The target is a bacterial 6-carboxy-5,6,7,8-tetrahydropterin synthase.

Target sequence: MFEIEVELSFSSAHYLRGYKGKCESLHGHNWRVKATVSGKELNKEGLLLDFKELKERLRNVLEELDHKNLNEISYFKKVNPTSENIAKFIFDKLKREIIKGKLKKITVWESDNSSASYYEE

Starting nanobody, numbered sequentially along the chain: QVKLEESGGGSVQAGGSLRLSCAASGHTFSDYAMGWFRQVPGKEREGVARIFVGFNIPWYADSVRDRFTISQDNAKNTVYLQMNSLKLEDTAIYYCTLGDFERSGDAEEYEVWGQGTQVTVSS

No binding experiments were done, and every structure and outcome here is a computed prediction.

The first round changes serine 104 to arginine in the binder's CDR3, where the serine only brushes the target's Lys22 and His27. The predicted binding verdict is favorable, and this design becomes the reference. Arg104 lies against the target's His27 and hydrogen bonds to it, although the binder's Glu102 and Glu109 lose some packing. The longer side chain probably reaches a partner that serine can only approach.

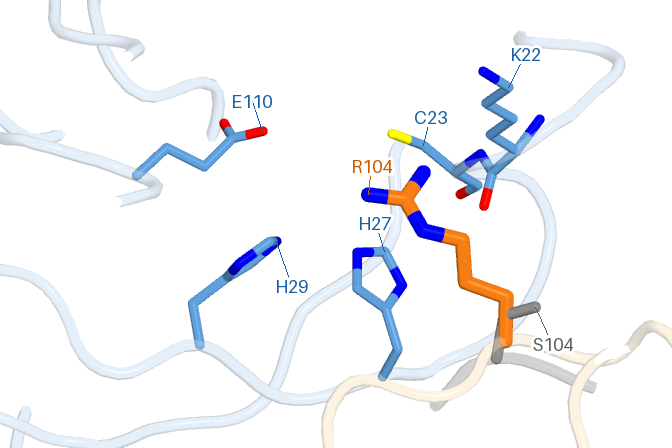
Serine 104 to arginine near target Lys22, His27 and Glu110, with the old side chain gray, the new one orange and target residues blue. In every panel, a dashed line is a polar contact in that particular model; a bond that most other predictions lack is treated as absent in the text.

The second round changes glutamate 102 to arginine, replacing a CDR3 residue that grazes the target from His27 to Asn30. Predicted affinity after this substitution is essentially unchanged, and the reference stays. Arg102 rests on the target's Gly28, and the binder's Phe55 gains contact with target Ser12. Tolerance of a charge reversal suggests that charge matters little here.

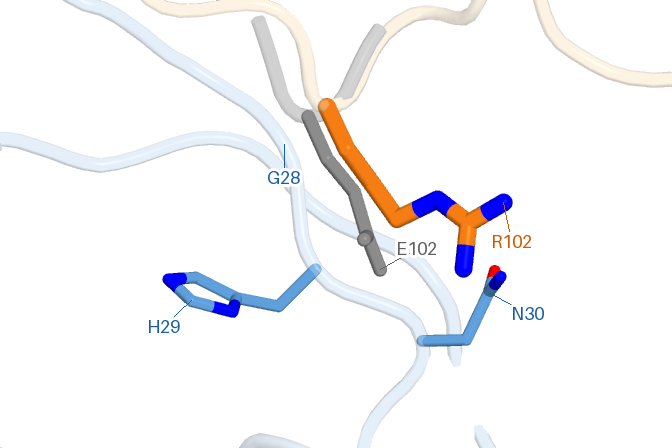
Glutamate 102 to arginine beside target Gly28, His29 and Asn30.

The third round combines arginine 103 to alanine, aspartate 106 to glycine and glutamate 111 to aspartate, all in CDR3. Arg103 lightly touches the target's Leu26 and His27, while the other two make no lasting contact. The predicted call is a large reduction in binding. The variant cannot be placed reliably on the target. These residues may help shape the loop, but their effects cannot be separated.

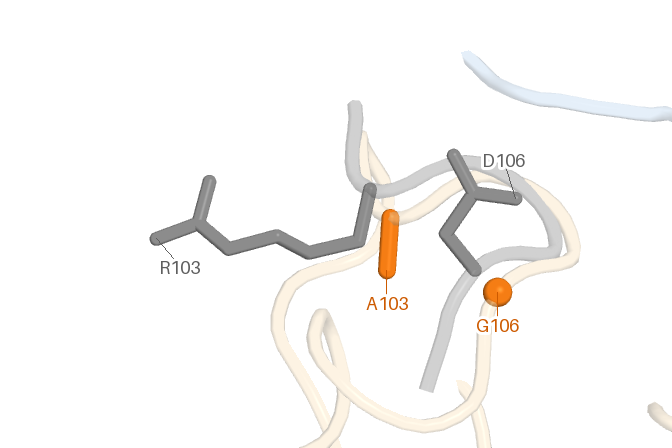
Arginine 103 to alanine and aspartate 106 to glycine, with no target residue near enough to draw.

The fourth round changes arginine 104 to aspartate, at the position that hydrogen bonds to the target's His27. With aspartate in place, predicted binding is far weaker than for the reference. No dependable binding mode emerges. Aspartate is short, like the original serine, and its negative charge may also be unwelcome near the target's Glu24 and Glu110.

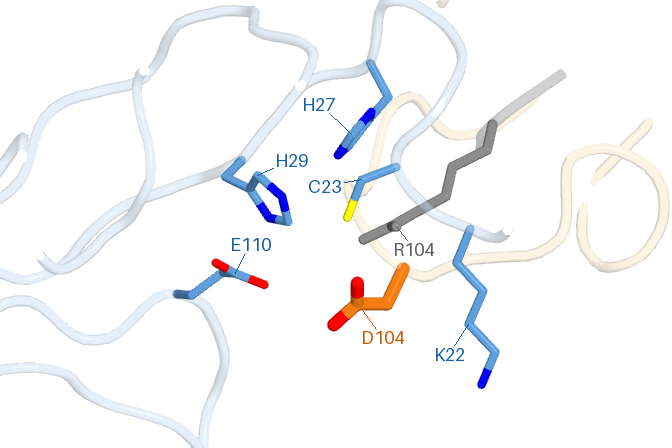
Arginine 104 to aspartate, overlaid on the reference pose near target Lys22, His27 and Glu110.

The fifth round changes phenylalanine 55 to valine in CDR2, where the ring lies against the target's Ser11 and His67. Where this substitution is made, the computed affinity falls steeply. The position of the binder becomes uncertain. Valine keeps the hydrophobic character, but is probably too small to cover the same surface.

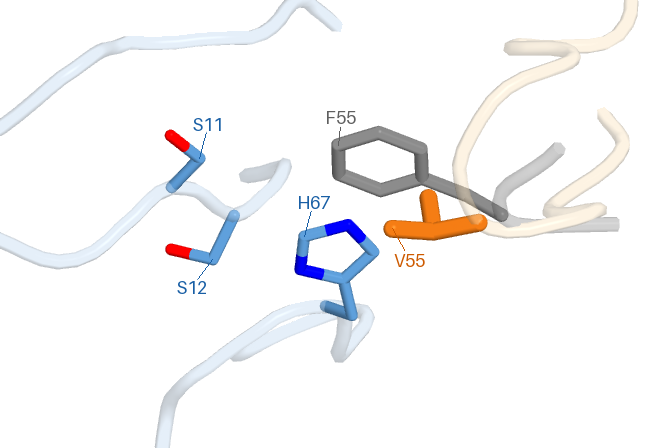
Phenylalanine 55 to valine, overlaid on the reference pose near target Ser11, Ser12 and His67.

The sixth round changes isoleucine 57 to phenylalanine, at a CDR2 position that leans on the target's Lys68 and Asn69. The predicted binding verdict is unfavorable. Phe57 keeps those partners and extends to the target's Ala13 and Leu26, and the binder's Phe55 and Glu102 also gain contacts. The binder's Phe52, however, loses its contact with Ala13. The new ring may crowd its neighbor, so that touching more of the target brings no better fit.

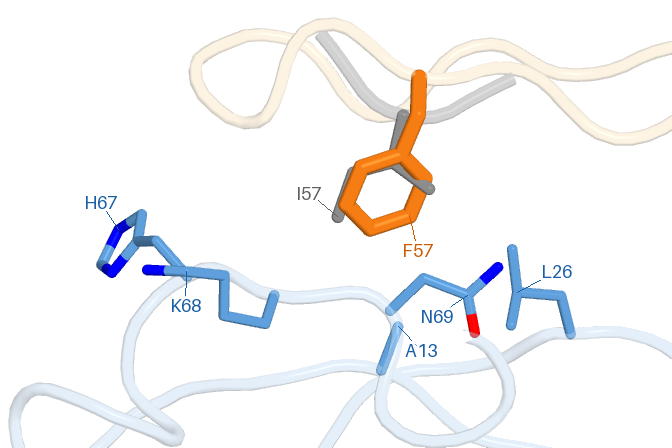
Isoleucine 57 to phenylalanine among target Ala13, Leu26, Lys68 and Asn69.

The seventh round changes aspartate 31 to lysine in CDR1, where the aspartate makes only glancing contact with the target's Ser11 and Asn30. Predicted affinity after this substitution is improved, and the variant becomes the reference. Lys31 settles against Ser11, plausibly because its long aliphatic stem offers surface that aspartate lacks. No salt bridge appears. The binder's Phe52 again loses target Ala13, so that loss alone need not be harmful.

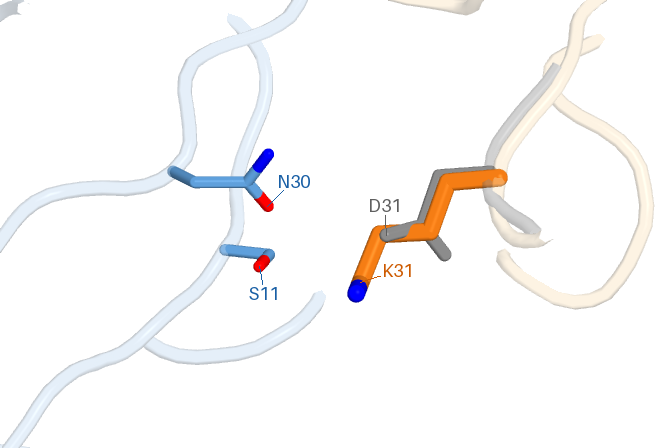
Aspartate 31 to lysine beside target Ser11 and Asn30.

The eighth round changes phenylalanine 52 to histidine, replacing a CDR2 ring that sits against the target's Leu26 and His27. The prediction calls this a large loss of binding. The complex has no well-defined arrangement. Histidine is also aromatic, but it is smaller and more polar, and is likely a poor partner for the leucine side chain.

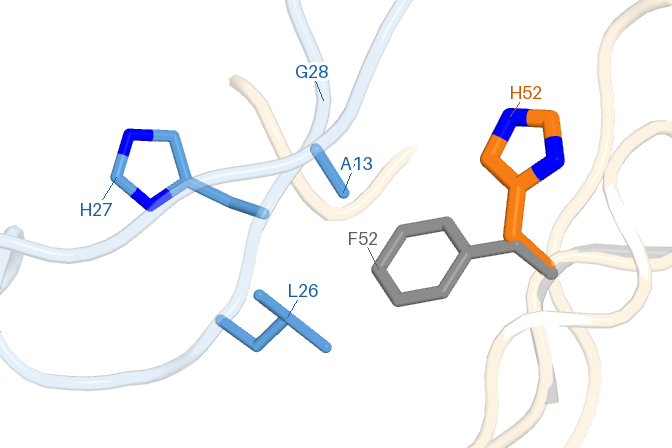
Phenylalanine 52 to histidine, overlaid on the reference pose near target Ala13, Leu26 and His27.

The ninth round combines phenylalanine 101 to tryptophan, arginine 104 to histidine and aspartate 106 to asparagine. Phe101, in CDR3, covers the target's Ser11, Gly28, His29 and Asn30, and forms a backbone-to-backbone hydrogen bond with Gly28. Arg104 bonds to the target's His27, and Asp106 has no regular partner. With these in place, modelled binding is much weaker than for the reference.

Trp101 keeps the backbone bond and trades Asn30 for Ser12 on the target. His104 touches target Lys22 and His27 without the hydrogen bond, and Asn106 stays clear. The binder's Arg50 loses its bond to target Ser25, although its Glu109 gains a salt bridge with Lys22. The missing hydrogen bonds are a plausible cause, but no single substitution can be blamed.

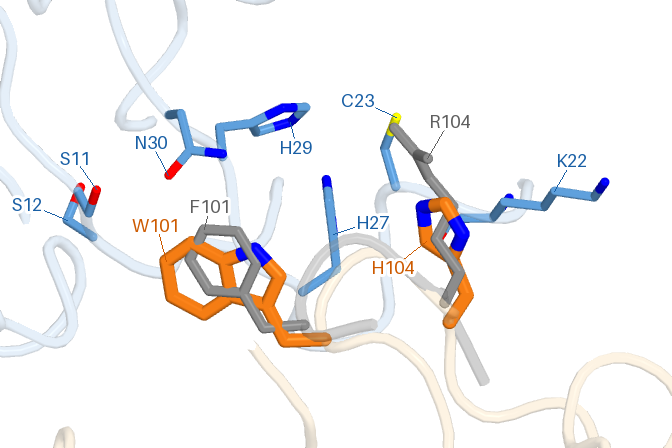
Phenylalanine 101 to tryptophan and arginine 104 to histidine near target Ser11, Lys22, His27 and His29.

The tenth round combines phenylalanine 55 to glutamine, isoleucine 57 to glutamine and glycine 105 to leucine. Phe55 and Ile57 together cover the target's Ser11, His67, Lys68 and Asn69, while Gly105 skims its Ser25. Where these are made, the expected affinity drops sharply. No trustworthy pose is found. Polar amides may be poor replacements for hydrophobic packing, and leucine may restrict a loop that relies on glycine's flexibility. Either could contribute.

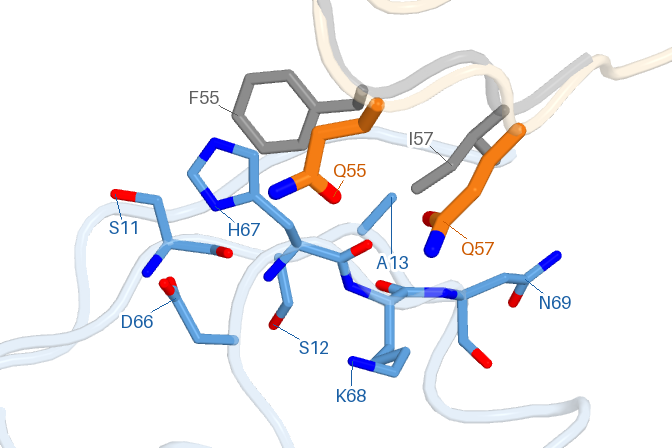
Phenylalanine 55 and isoleucine 57 to glutamine, overlaid on the reference pose near target Ser11, His67, Lys68 and Asn69.

The eleventh round changes arginine 50 to methionine in CDR2, where the arginine hydrogen bonds to the target's Ser25 and to the backbone of its Leu26. The predicted binding verdict is strongly unfavorable. Met50 makes no sustained contact, and added packing by the binder's Phe52 and Glu102 does not compensate. Methionine has length but no side-chain hydrogen bond donor, which suggests that the polar tip is what matters.

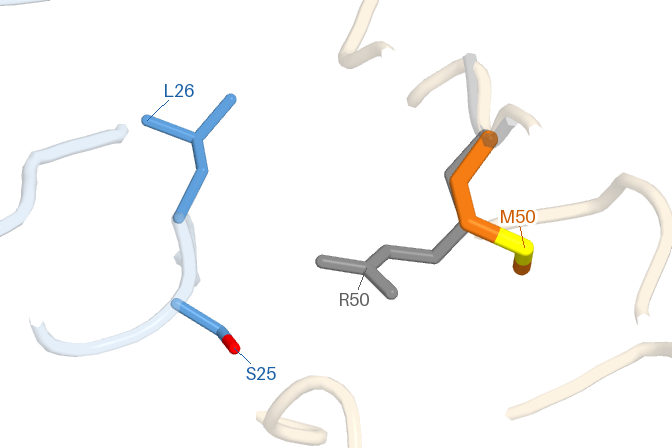
Arginine 50 to methionine beside target Ser25 and Leu26.

The twelfth round changes phenylalanine 52 to valine, returning to the ring that meets the target's Leu26 and His27. Predicted affinity after this substitution is reduced. Val52 only just reaches the target's Ala13 and Leu26. The binder's Ile57 and Trp59 gain contact with target Leu26 and Ser25, respectively, while its Arg50 loses the bond to Ser25. Valine costs less than histidine did, which suggests that nonpolar character matters here as well as size.

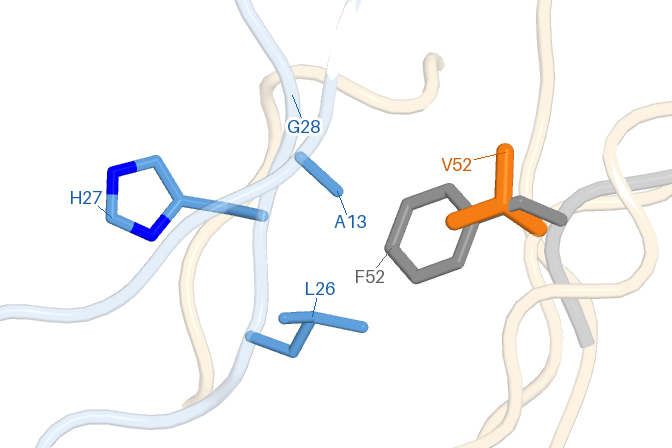
Phenylalanine 52 to valine near target Ala13, Leu26 and His27.

The thirteenth round combines phenylalanine 52 to tyrosine, isoleucine 57 to threonine and phenylalanine 101 to methionine. The old residues touch the target around Leu26, Lys68 and Gly28, respectively. The computed call is that binding is greatly reduced. The variant finds no convincing placement. Adding hydroxyl groups and removing a ring may disturb several nonpolar contacts at once, though the share of each is unknown.

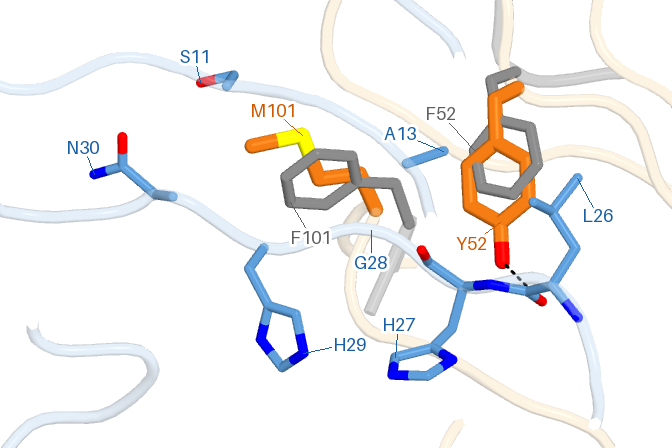
Phenylalanine 101 to methionine and phenylalanine 52 to tyrosine near target Ala13, Leu26, His27 and His29.

The fourteenth round changes glutamate 102 to tyrosine, where the glutamate loosely borders the target from His27 to Asn30. With tyrosine in place, predicted binding is far weaker than for the reference. Tyr102 lies against the target's Gly28 and His29, and these contacts do not explain the loss. Since glutamate and arginine are both tolerated, the position may prefer a flexible, charged chain to a rigid ring.

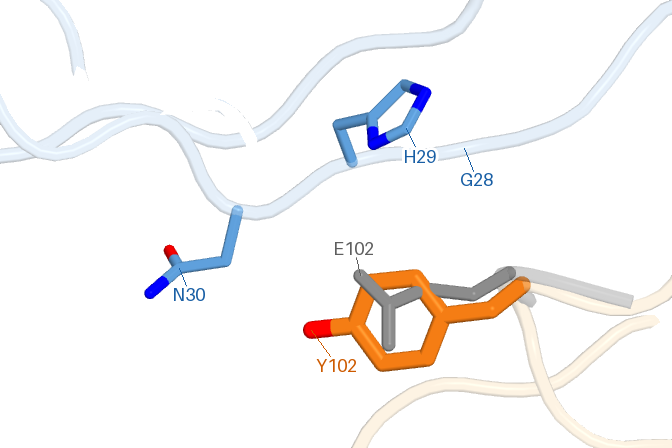
Glutamate 102 to tyrosine beside target Gly28, His29 and Asn30.

The fifteenth round combines glycine 54 to asparagine and asparagine 56 to aspartate, both in CDR2, with glutamate 102 to arginine. Gly54 grazes the target's His67, Asn56 has no persistent contact, and Glu102 skirts its Gly28 region. Where these are made, the predicted affinity climbs, and all three enter the reference.

Asn54 and Asp56 remain as peripheral as their predecessors, while Arg102 rests on target Gly28. The binder's Phe55 gains target Ser12, and its Trp59 gains Ser25. Arg102 alone was neutral in an earlier reference, so the changes flanking Phe55 may help, but their contribution is not isolated.

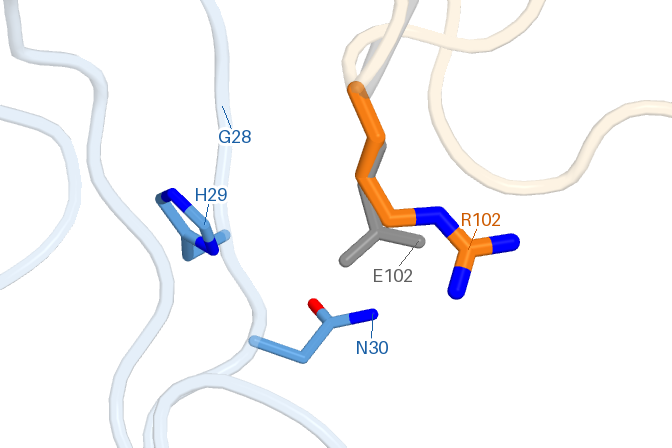
Glutamate 102 to arginine near target Gly28, His29 and Asn30.

The sixteenth round changes alanine 33 to valine, at a CDR1 position with no stable target contact. The predicted binding verdict is favorable, and the substitution is carried into the reference. Val33 also stays off the target. The binder's Phe52 regains target Ala13, while its Trp59 loses Ser25. The effect is presumably indirect, perhaps through firmer support of the binding loops.

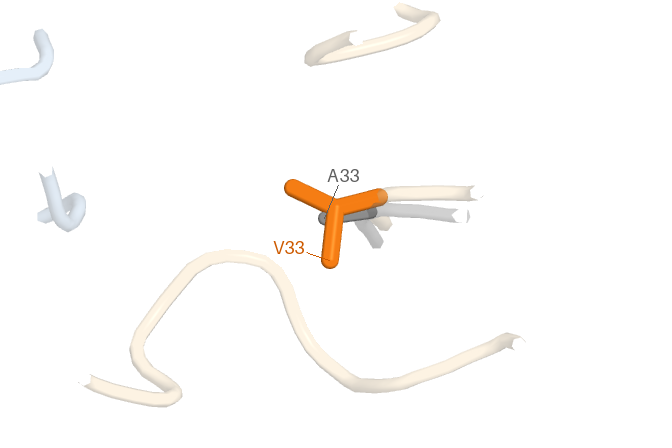
Alanine 33 to valine, with no target residue near enough to draw.

The seventeenth round combines arginine 50 to lysine, phenylalanine 55 to tryptophan and phenylalanine 101 to tryptophan. On the target, Arg50 bonds to the Leu26 backbone, Phe55 covers Ser11, Ser12 and His67, and Phe101 covers Ser11 and Gly28 to Asn30. Expected affinity after these substitutions is reduced. Both tryptophans keep the existing contacts, and Lys50 keeps the bond while adding one to target Ser25 and packing against Leu26. The binder's Lys31 loses target Ser11, possibly displaced by the larger rings, but the contacts offer no clear explanation.

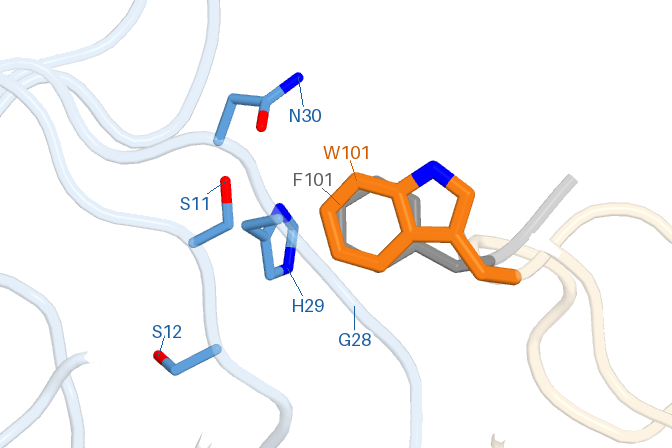
Phenylalanine 101 to tryptophan near target Ser11, Gly28, His29 and Asn30.

The eighteenth round changes phenylalanine 55 to isoleucine, at the ring covering the target's Ser11, Ser12 and His67. The predicted call is reduced binding. Ile55 touches the same residues, and the binder's Asn54 gains a backbone hydrogen bond to His67, while its Phe52 loses target Ala13. Isoleucine costs less than valine did in an earlier reference, consistent with a need for bulk that a flat ring meets best.

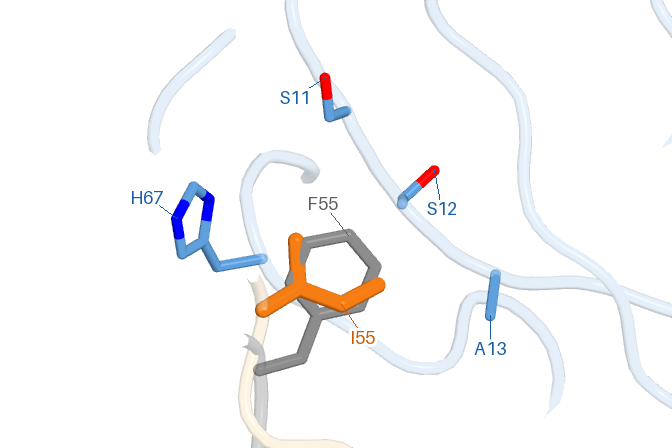
Phenylalanine 55 to isoleucine near target Ser11, Ser12 and His67.

The best design is the reference from the sixteenth round, which has a confidently modelled interface and is predicted to bind far better than the starting nanobody. It carries Lys31, Val33, Asn54, Asp56, Arg102 and Arg104.

Final sequence: QVKLEESGGGSVQAGGSLRLSCAASGHTFSKYVMGWFRQVPGKEREGVARIFVNFDIPWYADSVRDRFTISQDNAKNTVYLQMNSLKLEDTAIYYCTLGDFRRRGDAEEYEVWGQGTQVTVSS

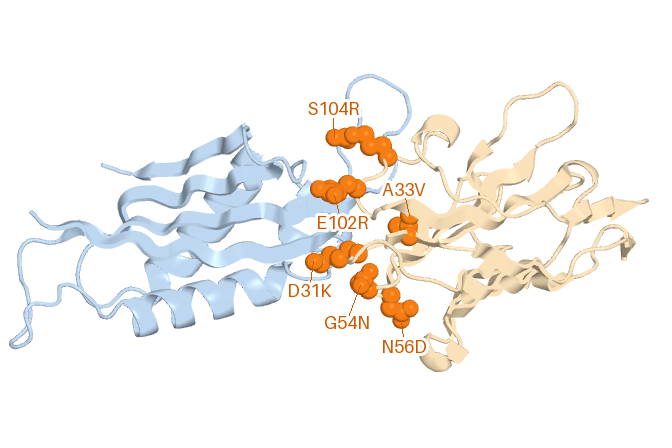
The final complex, with the target pale blue, the binder pale orange and the side chains that differ from the start as orange spheres.

The predictions favor a binder that holds the target's stretch from Glu24 to Asn30 with both hydrogen bonds and nonpolar packing. Binder position 50 needs a long donor, such as arginine, to reach the Leu26 backbone. Position 104 favors arginine, which in the final model forms a salt bridge with target Glu24, a backbone hydrogen bond with Ser25 and a hydrogen bond with His27.

The favored packing comes from the binder's Phe52 against target Ala13, Leu26 and His27, Phe55 against Ser11, Ser12 and His67, and Ile57 against Lys68 and Asn69. The binder's Trp59 also rests on Leu26, and its Phe101 lies across Gly28 to Asn30 with a backbone bond to Gly28, though neither was varied alone. Lysine at binder position 31 and valine at 33 add to the predicted affinity.

The predictions argue against smaller or more polar residues at binder positions 52 and 55, a residue without a donor at 50, aspartate at 104, and aromatic rings at 57 or 102. Added contacts often accompany weaker predicted binding, so the fit of each side chain is a better guide than how much of the target it touches.